Q: What is the target, and where is the site?

A: It is a gamma-glutamylcyclotransferase from Chloroflexota, possibly just one domain. The site combines loops and short helical stretches with a helix near the C-terminus. All structures and binding outcomes here are computed, not measured.

Q: The target sequence is: MNQSESEILPFFVYGTLLPGQPNYALWAGAIVAEERAWLEHGRLYDASAYPMLVEMGEDSVQGILITVDPDQYPAVLARLDWLEGYKPDKPEQSDYRRVAREVCLADGRTAQAWVYIGKIQYISALPIIPNGDWAAYVQNKQETIDRWWETIDSVAGRHKM

The starting minibinder, 89 residues long, is: MTKKEKIEKAYEIYDKFDKYISENGPEGMDKETKLEIAEEAKEIAYGEDSEFDEEKYDKIVEFAKEMNSVVLMFLLRRIINNLEYNYKQ

The predicted pose of the binder on its target:
């Protein structure tokens, strides 16, 4: 097994799962802690409606470390894997890989976290997101992004939890 | 078509276009290929198990003309995920 099925880790998020972003509701009130965090050696690319993180270069990705209620953790993990298209039993058919990585916190601590990593072969023509900062990058197009996610949710459906 | 058959078909379509992007890059996909993805996604999403909504489909086609092909692959993935979730029930 890649990671123990019973291993509980917080999540490092950097895109549509951030506070104020269209998929934040998927946490469904399970959040126990949110801390500012960074993932080193990562870069974000603009996939129009969401960012794609790849591990390359010397840049950092800015995000939030989210710790969830242990009782709700299995349901949260399933919803996030659903959102990101990660299939543990079929990793080659997954849109994103979920991996454990060390992230840095504002007070100098580090923590292990789940991170969703994109496909490097998809990024060749995508714009780089400056400073690894999705929330700042999308300020002037937030309404368009929110509308896109509402449309996709209505066409393709939402997770029914 | 059964839900299992729809899921298998959706993976075949996904794998076809994933290979295309891997070989040609996301900007290498021409307009006709993007529209083919939108048509295949429509067939899977609006088969026997769902009601067709022309306005929603038109929005997906509009996005296919303007969005990169990675967004279209996300549409296919979302449809697959929803089919698989409902199949397991």
């Amino acid at each position: 097994m890649n990671q123990s099925e019973s291993e509980i880790l917080p999540f490092f998020v950097y895109g549509t799962l951030l506070p104020g972003q269209p998929n934040y509701a998927l946490w469904a009130g399970a959040i126990v802690a949110e801390e500012r965090a960074w993932l080193e050696h990562g870069r974000l690319y603009d996939a129009s409606a969401y960012p794609m993180l790849v591990e390359m270069g010397e840049d950092s990705v800015q995000g939030i470390l989210i710790t969830v209620d242990p009782d709700q953790y299995p349901a949260v993990l399933a919803r996030l894997d659903w959102l990101e298209g990660y299939k543990p039993d079929k990793p080659e058919q997954s849109d994103y890989r979920r991996v454990a990585r060390e992230v840095c916190l504002a007070d100098g601590r580090t923590a292990q976290a789940w991170v969703y990593i994109g496909k490097i072969q998809y990024i060749s023509a995508l714009p780089i997101i400056p400073n690894g900062d999705w929330a700042a990058y999308v300020q002037n197009k937030q309404e368009t992004i929110d509308r896109w996610w509402e449309t996709i949710d209505s066409v393709a459906g939402r997770h029914k939890m | 078509m059964t839900k299992k058959e729809k899921i298998e078909k959706a993976y075949e379509i996904y794998d076809k276009f994933d290979k295309y992007i891997s070989e040609n890059g996301p900007e290498g996909m021409d307009k006709e290929t993007k529209l083919e993805i939108a048509e295949e996604a429509k067939e899977i999403a609006y088969g026997e198990d769902s009601e067709f909504d022309e306005e929603k489909y038109d929005k997906i086609v509009e996005f296919a003309k303007e969005m990169n092909s990675v967004v279209l692959m996300f549409l296919l993935r979302r449809i697959i995920n929803n089919l698989e979730y409902n199949y397991k029930q």

With V70->L, is the binder predicted to attach better?

A: Yes, it attaches better in the prediction, and this candidate becomes the baseline. On binder helix 4, V70 touches target Y122 and makes a backbone hydrogen bond to target Y50. Leucine gives up that bond here but reaches target M52 as well as Y122, probably filling the hydrophobic space more fully.

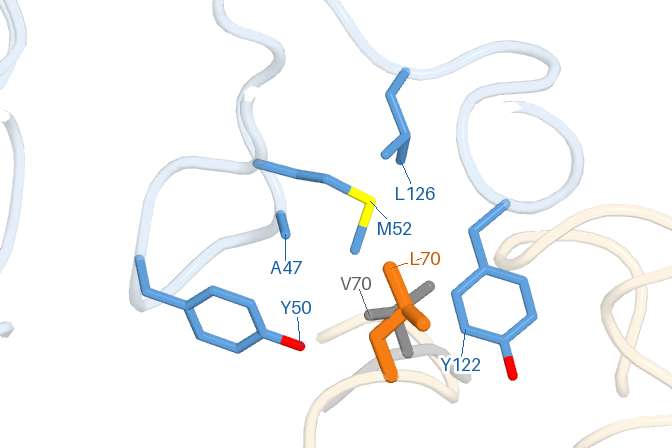
V70->L, with the old side chain gray, the new one orange, and target residues including Y50, M52 and Y122 blue. In every panel, a dashed line is a polar contact in that particular model; some don't hold up in repeat predictions, and the text doesn't count them.

Q: Does K42->A lose or gain predicted affinity?

A: It gains, and the edit is kept. Neither residue at this helix 2 position has a steady target contact. Binder F63 picks up target T151 and I152 while other contacts fade, so the effect may be indirect.

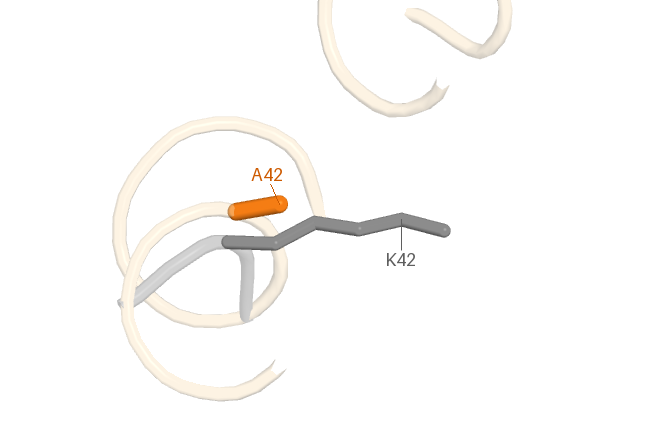
K42->A, with no target residue close enough to draw.

Q: How does F74->K alter the modelled interaction?

A: It enhances it, and joins the baseline. On helix 4, phenylalanine lies against target Y50, L83 and W149. Lysine retains both aromatic partners, and its charged tip may suit the nearby target acids E84 and D95.

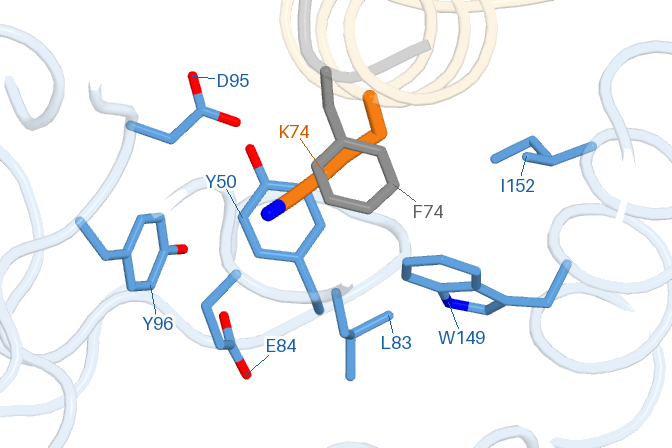
F74->K among target residues including Y50, L83, E84, D95 and W149.

Q: Is attachment expected to improve with E43->K/S50->I/M73->L?

A: No, it is predicted to be far weaker, so the baseline stays. Binder positions 43, in helix 2, and 50, in a loop, have no steady target contact before or after. On helix 4, M73 rests on target Y122, which leucine only grazes. No single edit can be blamed from this candidate.

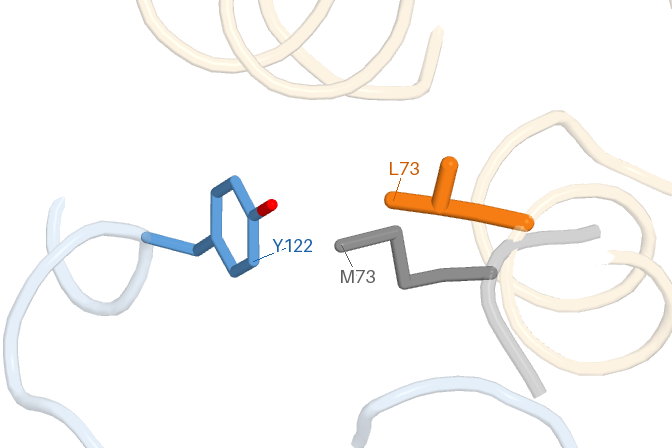
M73->L beside target Y122.

Q: Does Y14->R lose or gain computed affinity?

A: It loses affinity and is dropped. On binder helix 1, tyrosine hydrogen-bonds to target D95, K119 and the S94 backbone. Arginine merely brushes target Q93, and binder D18 loses target K119 and Y122. A neutral hydroxyl probably fits between opposite charges better than a cation does.

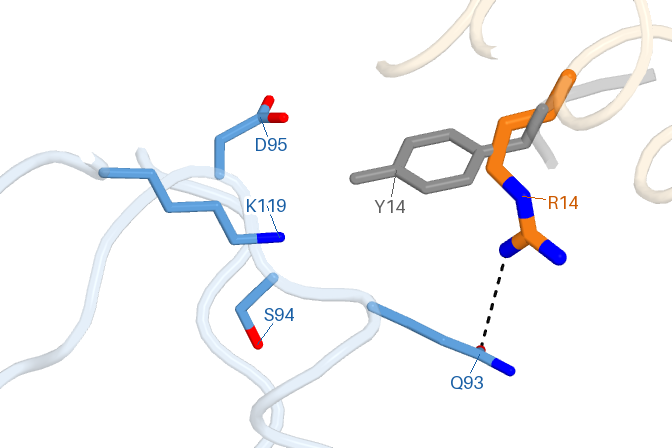
Y14->R near target Q93, S94, D95 and K119.

Q: What does G25->V/R78->Q/N86->Y do to the predicted interaction?

A: It diminishes it greatly, and none is kept. Binder loop residue G25 and helix 4 residue N86 hardly touch the target. R78, also on helix 4, forms a salt bridge with target D153, hydrogen-bonds to the G157 backbone and lies against W82, I152 and A156. Losing it is a plausible cause, but the edits come together, and the variant has no reliable pose to inspect.

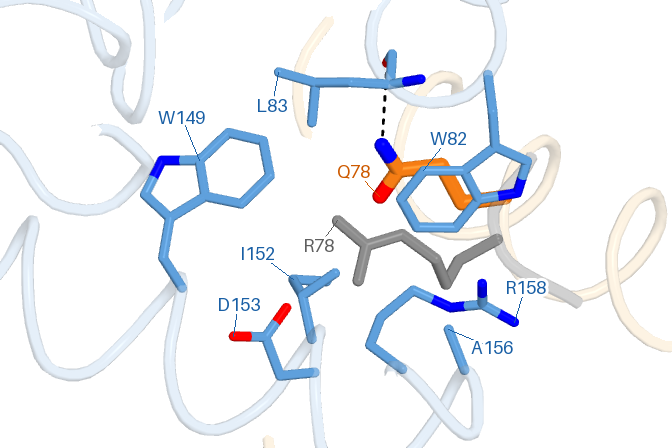
R78->Q among target residues including W82, I152, D153 and A156.

Q: Does E27->Q make the modelled binder attach better?

A: No, about as before, so the baseline is unchanged. This binder loop glutamate skims target L126. Glutamine settles against it and hydrogen-bonds to the target A125 backbone, yet these peripheral contacts bring no clear benefit.

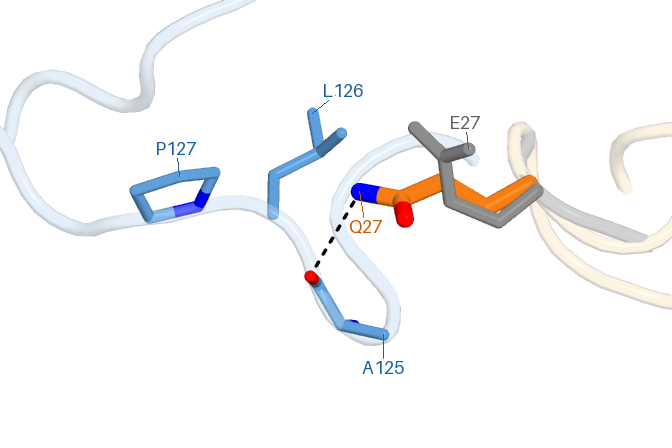
E27->Q near target A125, L126 and P127.

Q: Does S22->Q/F63->L/L70->A lose or gain predicted affinity?

A: It loses heavily and is set aside. Glutamine on binder helix 1 makes fuller contact with target Q121, and position 63 on helix 3 keeps target T151. Alanine at 70 holds target A47 and bonds to Y50 through its backbone, but loses Y122 and L126. That would fit a need for bulk at 70, though the edit is not isolated.

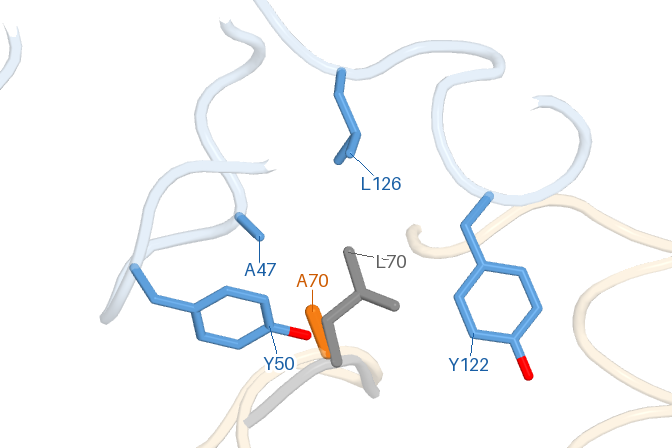
L70->A with target A47, Y50, Y122 and L126.

Q: How does K31->L/K59->E/M67->S alter the computed interaction?

A: It enhances it, and all three enter the baseline. Binder position 31, on helix 2, stays off the interface. Position 59, on helix 3, still touches target V155, and loop position 67 still touches target W148. Elsewhere, binder D15 gains a hydrogen bond to target Q93, and binder K56 one to the target S154 backbone. The contacts do not reveal which edit helps.

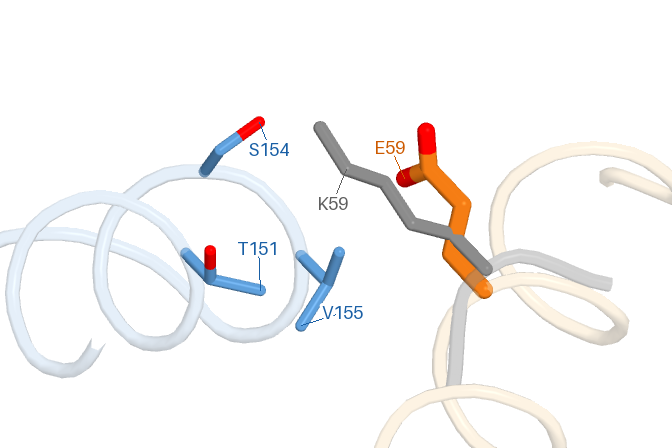
K59->E near target T151, S154 and V155.

Q: Is the binder predicted to attach better after V71->G?

A: No, far less well, so valine stays. It sits on helix 4 against target A49 and W148, which glycine scarcely reaches. Removing the side chain probably leaves a gap, and glycine may also loosen the helix.

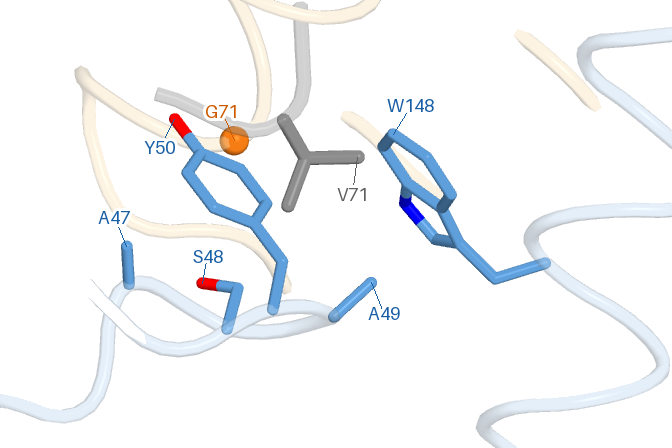
V71->G with target A47, S48, A49, Y50 and W148.

Q: Does F17->I lose or gain expected affinity?

A: It loses a great deal and is discarded. Neither side chain steadily contacts the target, but its helix 1 neighbours suffer: binder Y14 and D18 lose target K119, and binder D15 loses target Q93. Phenylalanine may support that helix from within the binder.

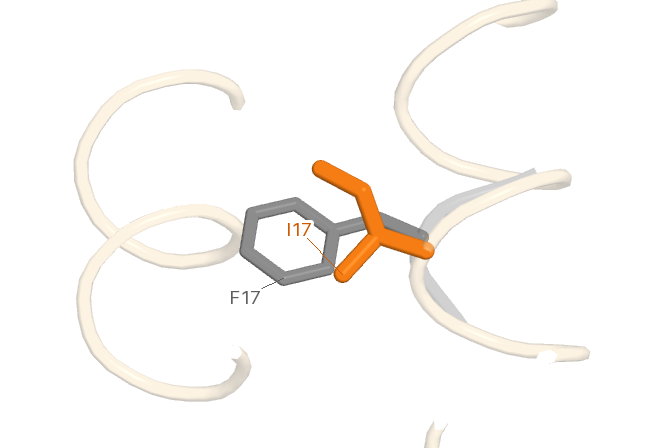
F17->I, with no target residue near enough to draw.

Q: How does M73->L alone alter the modelled interaction?

A: It leaves it essentially unaltered, and the baseline keeps methionine. Both hydrophobic side chains rest on target Y122. This suggests that the earlier loss with E43->K/S50->I/M73->L stems from the other edits or from the combination.

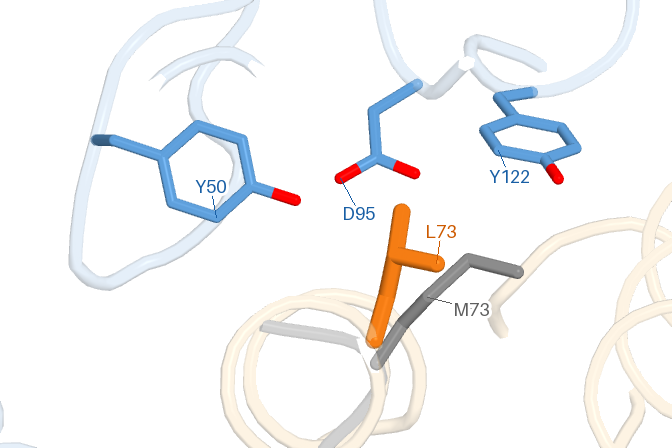
M73->L near target Y50, D95 and Y122.

Q: Does E84->D improve predicted attachment?

A: No, it weakens it sharply and is not kept. On binder helix 4, glutamate forms salt bridges with target K87 and K90. Aspartate, one carbon shorter, reaches only K87, and helix 1 loses hydrogen bonds too. Reach appears to matter as well as charge.

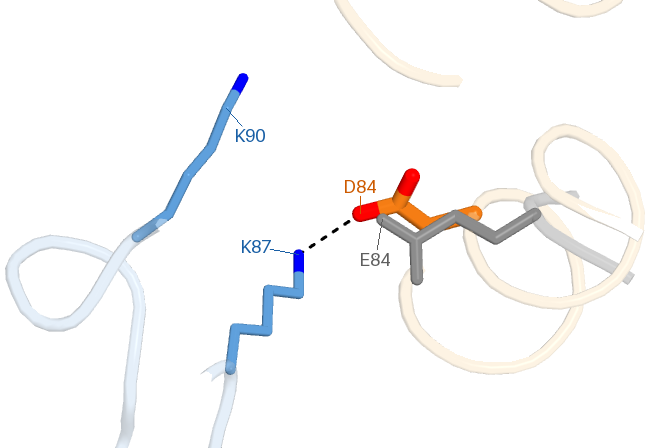
E84->D with target K87 and K90.

Q: Does Y14->R/S22->I/I60->Y lose or gain computed affinity?

A: It loses substantially, leaving the baseline in place. This time binder R14 keeps the bond to the target S94 backbone and pairs with D95, but it sits near positive K119, tyrosine's former partner. Binder position 22 shifts from target Q121 to Y122, while 60, on helix 3, stays on target V155. Y14->R is unfavorable alone, so it probably contributes; the others' shares are unknown.

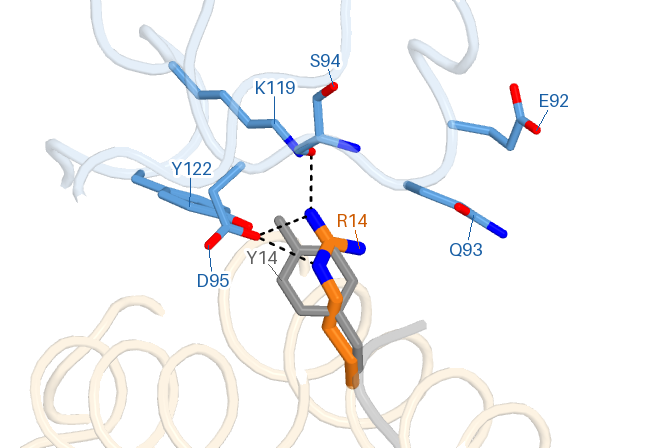
Y14->R among target residues including Q93, S94, D95 and K119.

Q: What does M73->E do to the predicted interaction?

A: It diminishes it severely, so methionine remains. Glutamate trades nonpolar contact with target Y122 for a hydrogen bond to it. Since leucine is tolerated, this position seems to need a hydrophobic side chain, and one bond may not repay the cost of partly burying a charge.

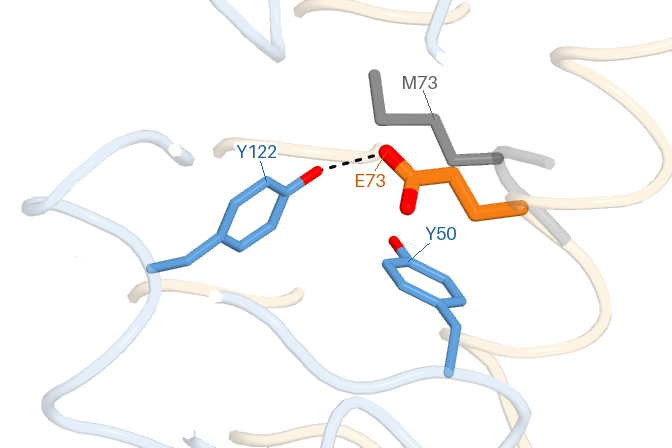
M73->E beside target Y50 and Y122.

Q: Is attachment expected to be better with R77->D?

A: No, it is predicted to be much worse, and arginine stays. From binder helix 4, R77 forms a salt bridge with target D95 and hydrogen-bonds to the Q93 backbone, despite lying near positive K87. Aspartate pairs with K87 but loses both bonds and puts a negative charge beside D95. Complementing D95 appears to matter more.

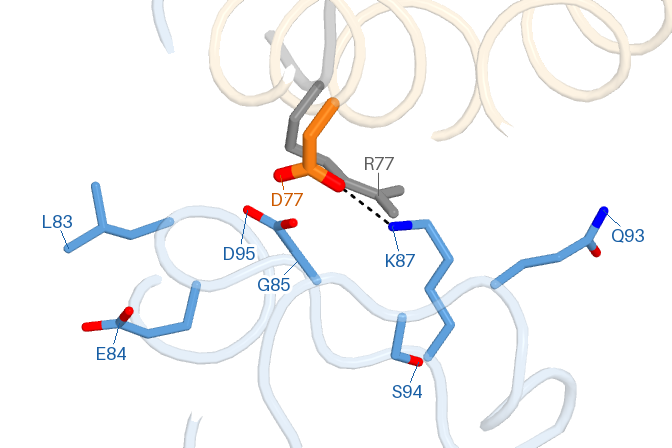
R77->D among target residues including G85, K87, Q93 and D95.

Q: Does N81->D lose or gain modelled affinity?

A: It loses affinity and is not adopted. On binder helix 4, asparagine touches target W82 and hydrogen-bonds to its backbone. Aspartate keeps the contact and gains a salt bridge with target K87, but that hydrogen bond disappears, probably because its side chain cannot donate one.

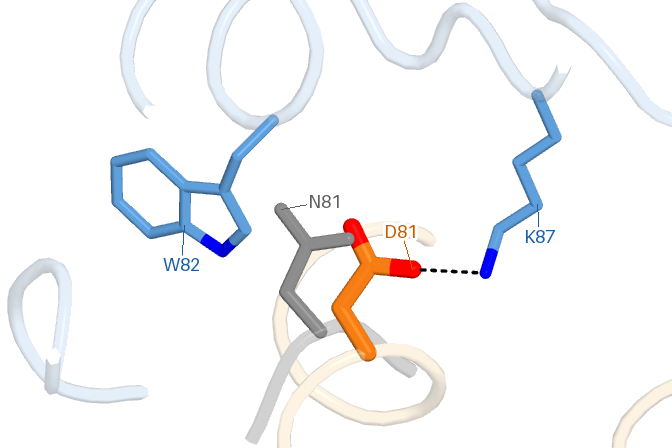
N81->D with target W82 and K87.

Q: Which design is best overall?

A: The one carrying K31->L/K42->A/K59->E/M67->S/V70->L/F74->K. It is predicted to bind far better than the start, with a confidently modelled interface.

Its sequence is: MTKKEKIEKAYEIYDKFDKYISENGPEGMDLETKLEIAEEAAEIAYGEDSEFDEEKYDEIVEFAKESNSLVLMKLLRRIINNLEYNYKQ

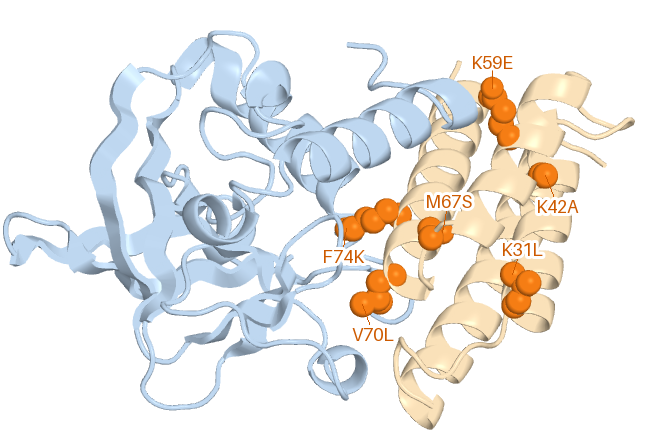
The final complex, with the target pale blue, the binder pale orange and side chains that differ from the start as orange spheres.

Q: What does this target want from a binder?

A: The predictions favor a helix 4 with hydrophobic residues at one end and well-matched polar ones along the rest. Binder L70 and a methionine or leucine at 73 cover target Y122, while V71 meets target A49 and W148. Lysine is preferred over phenylalanine at 74; in the final model it lies against target Y50 and W149 and joins binder R77 in pairing with target D95. Binder N81 offers a donor to the target W82 backbone, and E84 reaches target K87 and K90. Binder R78, paired with target D153, also looks worth keeping, though it is never changed alone.

On helix 1, the predictions favor Y14 between target D95 and K119, with F17 apparently supporting the helix. They disfavor arginine at 14, glycine at 71, glutamate at 73, and aspartate at 77, 81 or 84, even where the replacement makes a new hydrogen bond or salt bridge.